# Designing a minibinder against a Leptospira HNH endonuclease

Target, an HNH endonuclease from Leptospira (possibly one domain of it): MSKKVQTKKFTTKFIREKLEEQDFKCFLSGLPLEPFNTEASHRIPLGEKHRGKHEPENIVFIRKELKSLKRECSIEEIVSICKAIIKIHG

Starting minibinder: QEEFSEEEDMREISLELIVLLIERAIKRARRMSKAEIEEAFEEFLERAGGDEEVKRIIYKFRREVLQ

The predicted pose of the binder on its target:
């Protein structure tokens, strides 16, 4: 408790509230979040291209299988990729 | 003002996600038999693989639920 002010910016309360805000569904796909199929990701990717920040406001929870894609791409880029996939295979 | 590394933060969030999602799954499993609940925990342990920290969390919940 006493150290949360200095070192913890991702508290249990924050995580629980965020899960509830997402209705326990993946931020990207809307598919259910279950134990062991869920990962935390940055809504805006870190790095020079997208310049997302590592902070609570930039954390979302997604299905594990989407992690690699979300790490590299903005939501806009992911939507574009999904549209291309649907065009080919849909 | 020191912060944990990104990697450390994401690992801690991952562990807490596992805790909270298992907790929710258990609440939803009220209609499951004790045997079915035990089978679910065996699956959780199998999926945890060699991750001792995750296994410790699973054992803690198993003890609490089945006690």
């Amino acid at each position: 408790m006493s150290k949360k002010v200095q070192t913890k910016k991702f508290t249990t309360k924050f995580i629980r509230e965020k899960l509830e805000e997402q209705d326990f569904k993946c931020f990207l796909s809307g598919l259910p979040l279950e134990p062991f199929n869920t990962e935390a990701s940055h809504r805006i990717p870190l790095g020079e291209k997208h310049r997302g920040k590592h902070e609570p406001e930039n954390i979302v929870f997604i299905r594990k299988e989407l992690k690699s894609l979300k790490r590299e791409c903005s939501i806009e880029e992911i939507v574009s990729i999904c549209k291309a996939i649907i065009k080919i295979h849909g | 003002q020191e912060e944990f590394s990104e990697e450390e933060d994401m690992r801690e969030i991952s562990l807490e996600l596992i805790v909270l999602l298992i907790e929710r799954a258990i609440k939803r499993a009220r209609r499951m038999s004790k045997a079915e609940i035990e089978e679910a925990f065996e699956e959780f342990l199998e999926r945890a693989g060699g991750d001792e920290e995750v296994k410790r969390i699973i054992y803690k919940f198993r003890r609490e639920v089945l006690q």

The structures and binding effects described here, however plausible, were computed and not measured.

## Helix 1 and the target's Phe36

I13T+R24I+R28K was predicted to be affinity-reducing relative to the starting design, which served as the first incumbent. The binder's Ile13 had rested against target Phe10, Ile15, Ala40 and Phe61, and its Arg24 against target Phe24, while its Arg28 only grazed target Glu34. The variant could not be placed reliably, so its contacts were unknown. A small, polar threonine may have suited that greasy patch poorly.

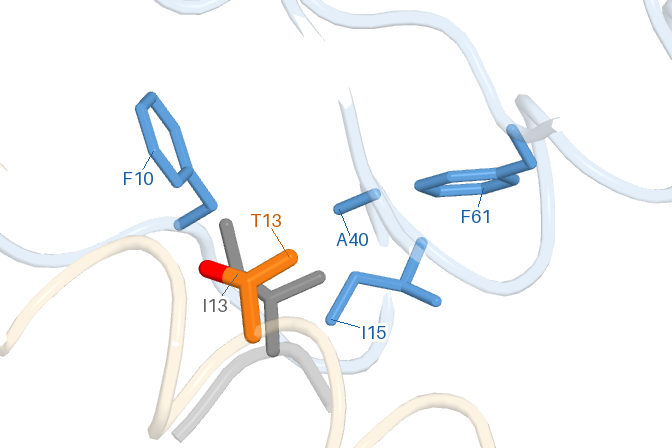
I13T near target Phe10, Ile15, Ala40 and Phe61, with the old side chain gray, the new one orange and the target's residues blue. Dashes in these pictures mark polar contacts in a single prediction; the description keeps to bonds found in a majority of the models.

The E6H+D9E+E16L form of the binder was modelled as gripping less tightly than the incumbent. All three swaps lay in helix 1. Histidine at position 6 kept target His54 but lost target His42 and Leu46, whereas glutamate at 9 preserved the aspartate's packing and its hydrogen bond to His54. Leucine at 16 still met target Ile15 but could not hydrogen-bond to target Thr12. The lost reach at position 6 was a plausible cost.

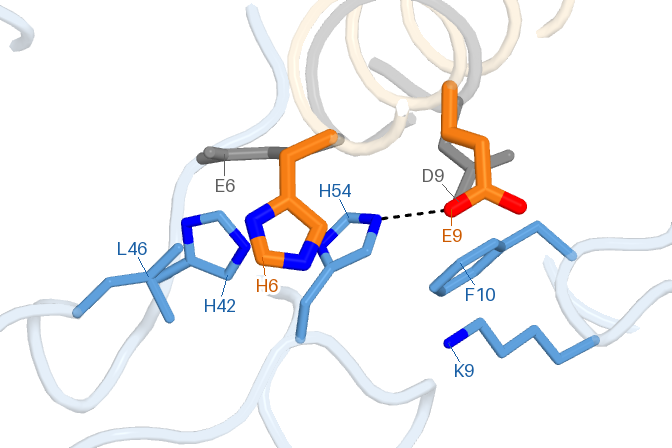
D9E and E6H with target Lys9, Phe10, His42, Leu46 and His54.

E16G+I18D was expected to leave affinity about intact, and the incumbent stayed. Glycine gave up the hydrogen bond to target Thr12 and most of the contact with target Ile15. Aspartate at 18 lay against target Phe36, as isoleucine had, and added a hydrogen bond to its backbone. The binder's Arg47, however, came near the like-charged target Lys64. Gains and losses may have cancelled.

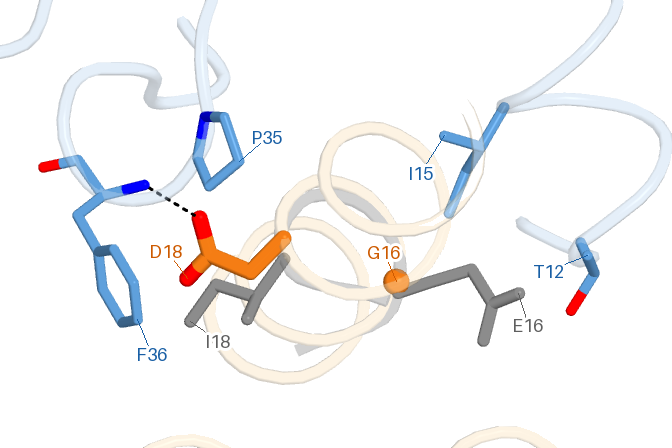
I18D and E16G with target Thr12, Ile15, Pro35 and Phe36.

With E3V+F44I, the complex was predicted to form less readily. Position 3, in the binder's opening loop, made no lasting contact either way. In helix 2, the binder's Phe44 had leaned on target Pro35 and Phe36, and isoleucine reached neither. A short, branched side chain probably could not replace the broad face of a ring.

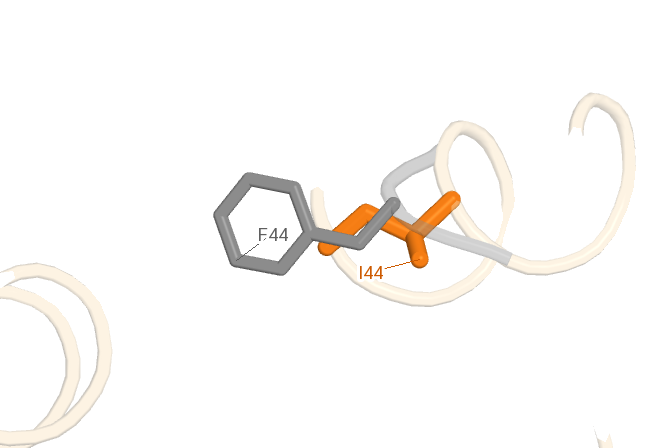
F44I, with the old binder overlaid on the new pose and no target residue near enough to draw.

## Along the binding face of helix 1

Once F4L+S14Q was made, the binder was predicted to grip more tightly, and this variant became the incumbent. Loop position 4 stayed clear of the target. The binder's Ser14 had also made no steady contact, but the longer glutamine hydrogen-bonded to the backbone of target Thr38 and lay against target Glu39. A strand's exposed backbone is a natural partner for an amide, making this the likelier source of the gain, although the swaps were never separated.

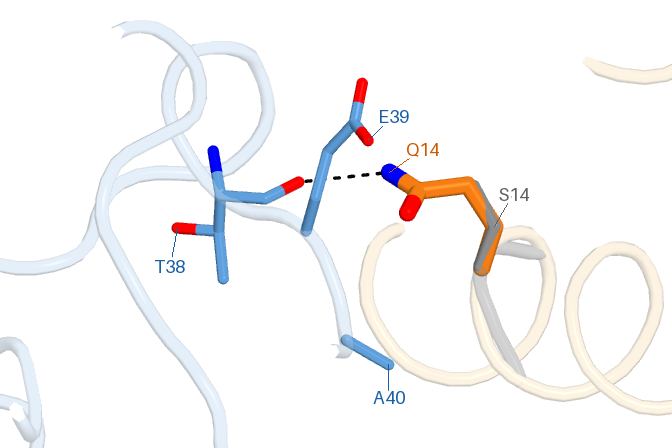
S14Q with target Thr38, Glu39 and Ala40.

E23F+R24Y came out as strongly affinity-reducing in the predictions. Phenylalanine at 23 lost the glutamate's faint contact with target Arg16, while tyrosine at 24 met target Phe24 just as arginine had. Nearby, the binder's Leu17 slipped off target Ile15 and Ala40. The rings may have disturbed the seating of the helix, and they also replaced charged residues that would have been comfortable in water.

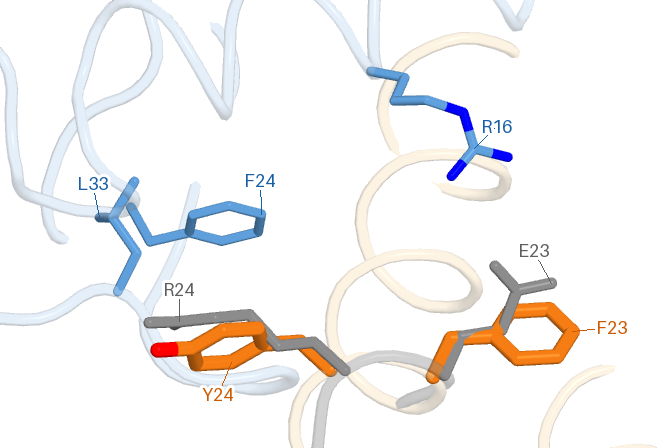
R24Y and E23F with target Arg16, Phe24 and Leu33.

The E12D+I22F form was computed to hold the target less tightly. The binder's Glu12 had just brushed target Lys8, and the shorter aspartate lost even that. Phenylalanine at 22 touched target Pro35, as isoleucine had, with no new partner for its extra bulk. A little packing was regained elsewhere, so the contacts did not clearly explain the decline.

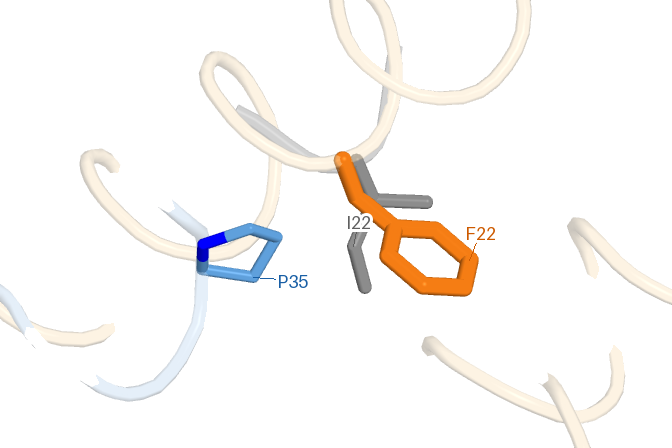
I22F beside target Pro35.

D9H+L20F was expected to lower affinity. Histidine at 9 kept the hydrogen bond to target His54 and reached target Val5 and Thr7. Phenylalanine at 20 retained target Ile15, Arg16 and Leu19 but traded target Thr12 for Phe24. Meanwhile the binder's Glu6 left target His42 and Leu46, and its Ile13 left target Ile15. The larger side chains seemed to have won new neighbours at the expense of established ones.

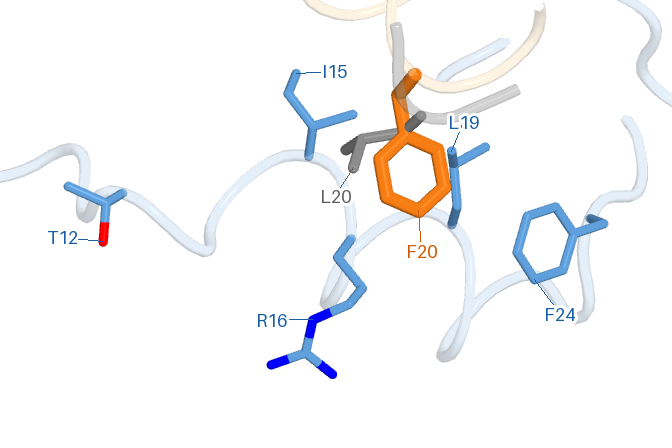
L20F with target Thr12, Ile15, Arg16, Leu19 and Phe24.

## Around the target's Pro35 and Phe36

With F44L+R47Y, the modelled complex formed less readily. Both new helix 2 side chains still touched target Phe36, like their predecessors. However, the binder's Val54 in helix 3 lost that ring, and its Leu17 lost target Ile15. Touching the same partner was apparently not enough to preserve the surrounding fit.

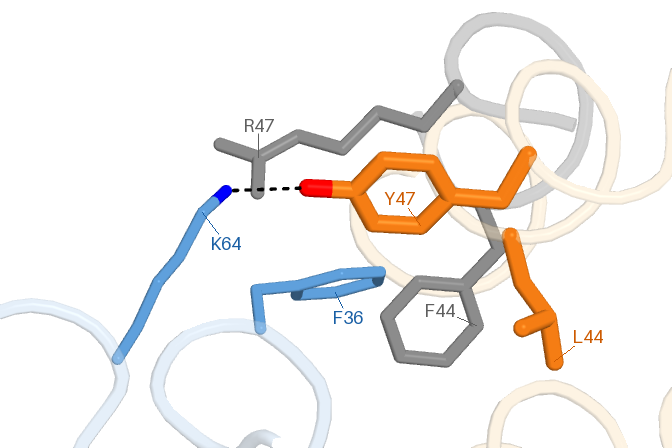
R47Y and F44L with target Phe36 and Lys64, the old binder overlaid on the new pose.

Once L21F+E23V was made, the predicted grip was far looser. The binder's Leu21 had nestled among target Leu19, Phe24, Glu34, Pro35 and Thr38. Phenylalanine kept these and added target Leu33, but the binder's Gln14 came off target Glu39 and its Leu17 off target Ala40, suggesting that the ring propped the helix out of place. Valine at 23 lost the light touch on target Arg16 and, being a poorer helix former than glutamate, may have shared the blame.

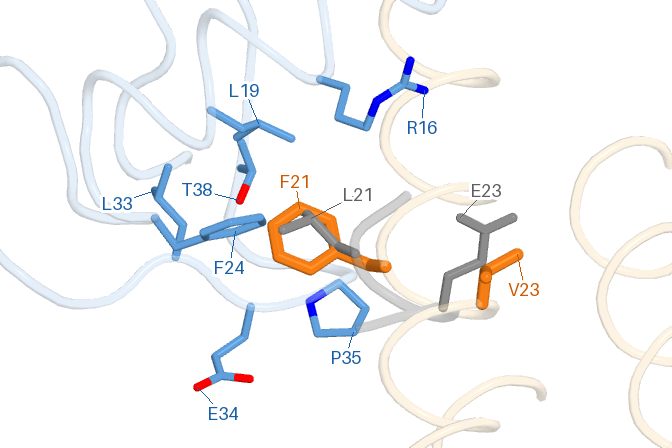
L21F and E23V with target Arg16, Leu19, Phe24, Leu33, Glu34, Pro35 and Thr38.

D9E+L21P+E43R was predicted to be sharply affinity-reducing. Glutamate at 9 again preserved the contacts with target Phe10 and His54, and position 43 had no steady partner before or after. Proline at 21 kept only target Pro35 from the leucine's pocket. Proline also lacks the backbone hydrogen that a helix needs, so it probably both emptied the pocket and distorted helix 1.

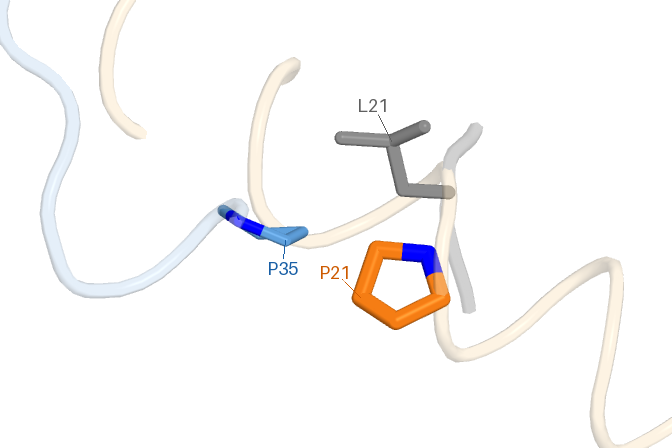
L21P beside target Pro35, the old binder overlaid on the new pose.

The F44M+V54L form was modelled as gripping less tightly. Methionine at 44 still reached target Phe36, but leucine at 54 lost the valine's contact with it, and the binder's Leu17 again left target Ile15. The binder's Gln14 gained a hydrogen bond to the backbone of target Ala40, as it had in several other variants predicted to bind less well. An extra hydrogen bond could thus signal a shifted pose rather than an improved one.

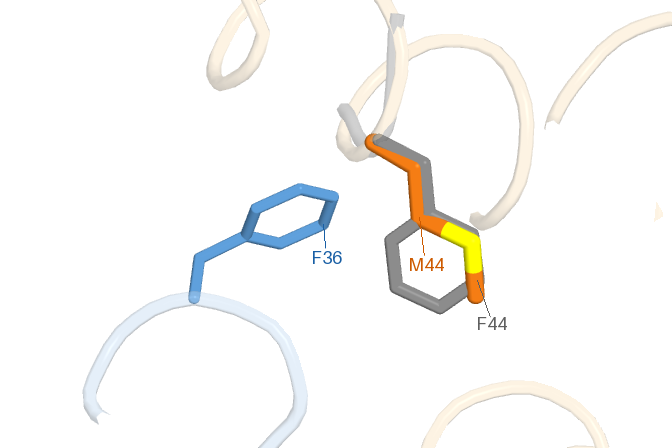
F44M beside target Phe36.

F44R+R47W was expected to lower affinity greatly. Both original side chains had rested on target Phe36, and neither replacement held any steady contact. The binder's Val54 lost the ring too, and its Leu17 lost target Ile15 and Ala40. A charge in place of the nonpolar phenylalanine, next to a bulky tryptophan, probably dismantled the cradle around Phe36.

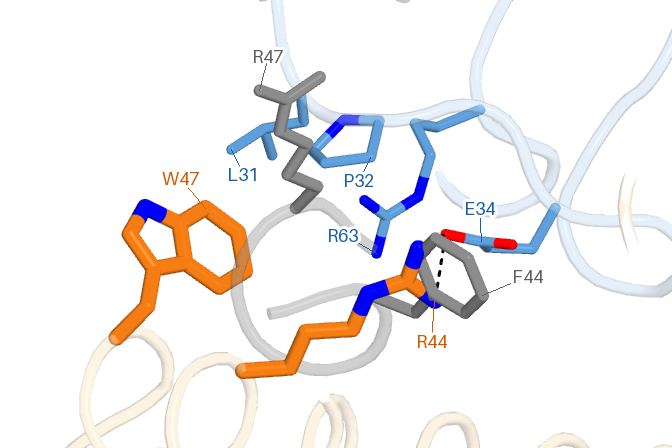
R47W and F44R with target Leu31, Pro32, Glu34 and Arg63, the old binder overlaid on the new pose.

With L21A+A48L, the complex was predicted to form far less readily. Leucine at 48, in helix 2, settled against target Phe36, which alanine had only skimmed. Alanine at 21, however, reached just target Pro35 and left the rest of the pocket unfilled. Because alanine suits helices well, this suggested that the leucine mattered for its size and shape, beyond simply keeping the helix intact.

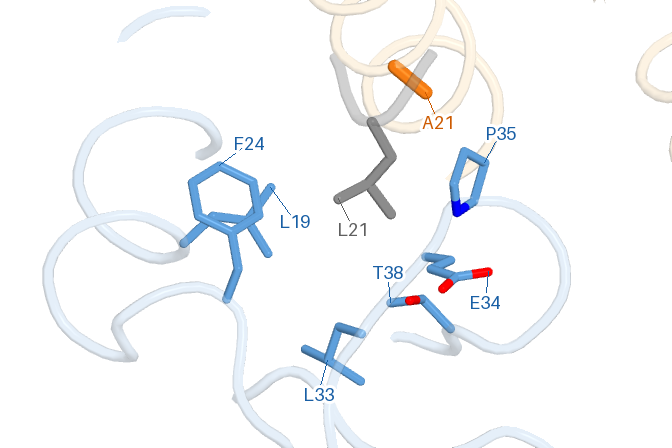
L21A with target Leu19, Phe24, Leu33, Glu34, Pro35 and Thr38.

## The outer surface and the first half of helix 1

Once E2R+E36A+E53D was made, the binder was expected to grip more tightly, and the variant took over as incumbent, with F4L+S14Q retained. These positions, in the opening loop, helix 2 and helix 3, had no steady target contact before or after. The binder's Ile58 even lost its contact with target Phe36. The contacts did not explain the gain, though an indirect effect of charge or helix stability was possible.

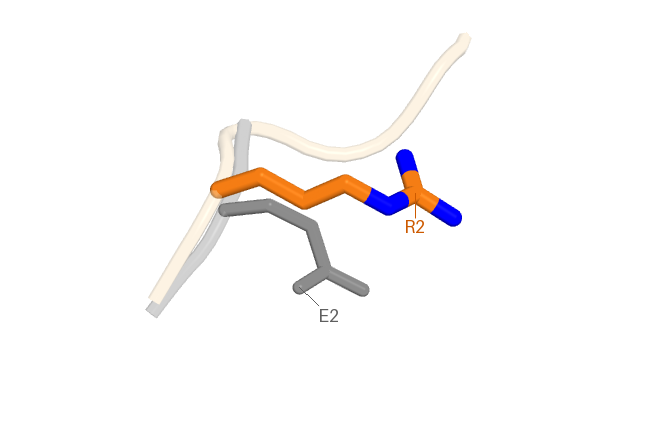
E2R, with no target residue near enough to draw.

E6Y+M10V was computed to be affinity-reducing. Tyrosine at 6 kept target His42 and His54 but lost target Leu46. The binder's Met10 had stretched among target Ala40, His42, His54 and Ile59, and valine held none of them. That recess seemed to call for a long, flexible side chain.

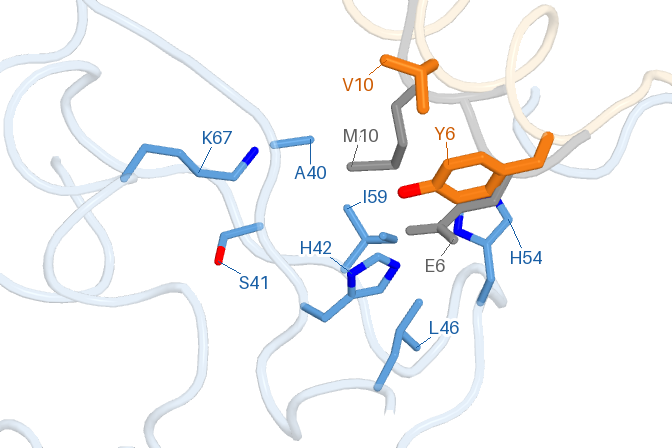
E6Y and M10V with target Ala40, Ser41, His42, Leu46, His54, Ile59 and Lys67.

The I13M+E16W+V54Y form was predicted to grip far less tightly. Methionine at 13 kept target Phe10 and Ile15 and extended to target Ala40 and Ile59. Tryptophan at 16 lay on target Thr12 and Ile15 without the glutamate's hydrogen bond, and tyrosine at 54 lost target Phe36. Crowding by the large rings was plausible, but the contacts alone did not account for so large a drop.

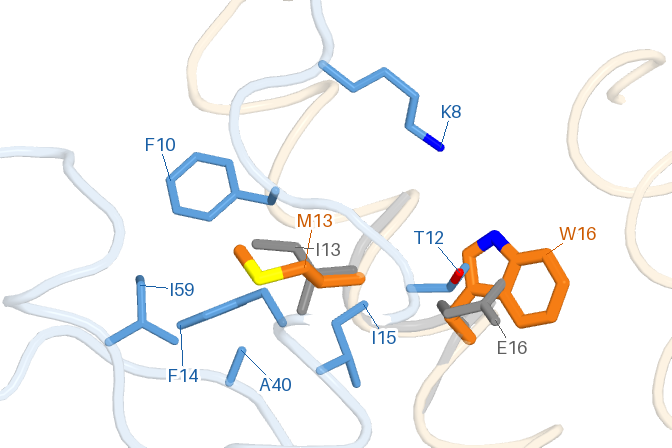
I13M and E16W with target Lys8, Phe10, Thr12, Phe14, Ile15, Ala40 and Ile59.

E16G+I37L was expected to raise affinity, and this variant became the incumbent. Position 37, in helix 2, stayed away from the target. Glycine at 16 surrendered the hydrogen bond to target Thr12 and scarcely reached target Ile15. Yet the binder's Glu12 formed a salt bridge with target Lys8, its Ile13 met target Phe61, and its Ile18 met target Phe36. Removing a side chain may have let helix 1 settle better. E16G had earlier been neutral alongside I18D, however, so it could not be credited alone.

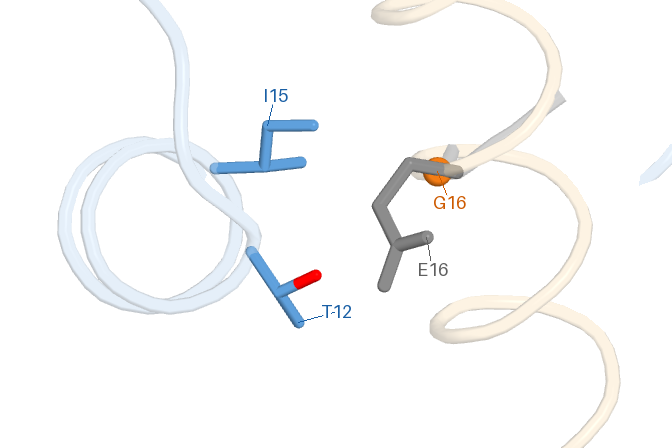
E16G with target Thr12 and Ile15.

## What the target wants from a binder

The best design overall carried E2R+F4L+S14Q+E16G+E36A+I37L+E53D. It was predicted to bind far better than the starting design, with a confidently modelled interface.

Final sequence: QRELSEEEDMREIQLGLIVLLIERAIKRARRMSKAALEEAFEEFLERAGGDEDVKRIIYKFRREVLQ

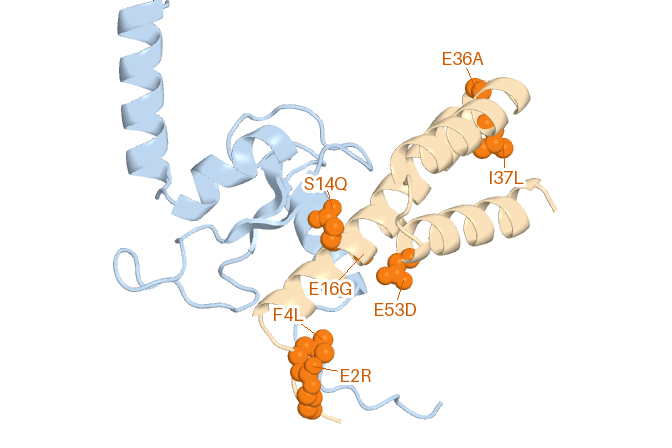
The whole final complex, with the target pale blue, the binder pale orange and the side chains that differ from the start as orange spheres.

The predictions favored a nonpolar stripe along the binder's helix 1, made of Met10, Ile13, Leu17, Leu20 and Leu21. Position 10 called for length and flexibility near target His42 and Ile59, and positions 13, 17 and 20 for medium aliphatic side chains around target Ile15. Leucine at 21 looked especially hard to replace, since every variant with a larger, smaller or helix-breaking residue there fared far worse. Target Phe36 was best cradled by the binder's Ile18, Phe44, Arg47 and Val54, and every variant that replaced Phe44 lost ground.

Around this core, the models favored polar side chains able to reach a partner. On the binder, these were Glu6 and Asp9 at target His54, Gln14 at the backbone of target Thr38, and Glu12 and Arg28 in salt bridges with target Lys8 and Glu34, respectively. Position 16 could do without a side chain.

The predictions argued against shortening the residues at binder positions 10 and 21, placing bulky hydrophobic groups at 16, or replacing Glu23 with a nonpolar residue. Every variant that introduced an aromatic ring also fared worse. Because the swaps always came in groups, these remained inferences, but together they pointed to a snug fit of the whole helix over added bulk.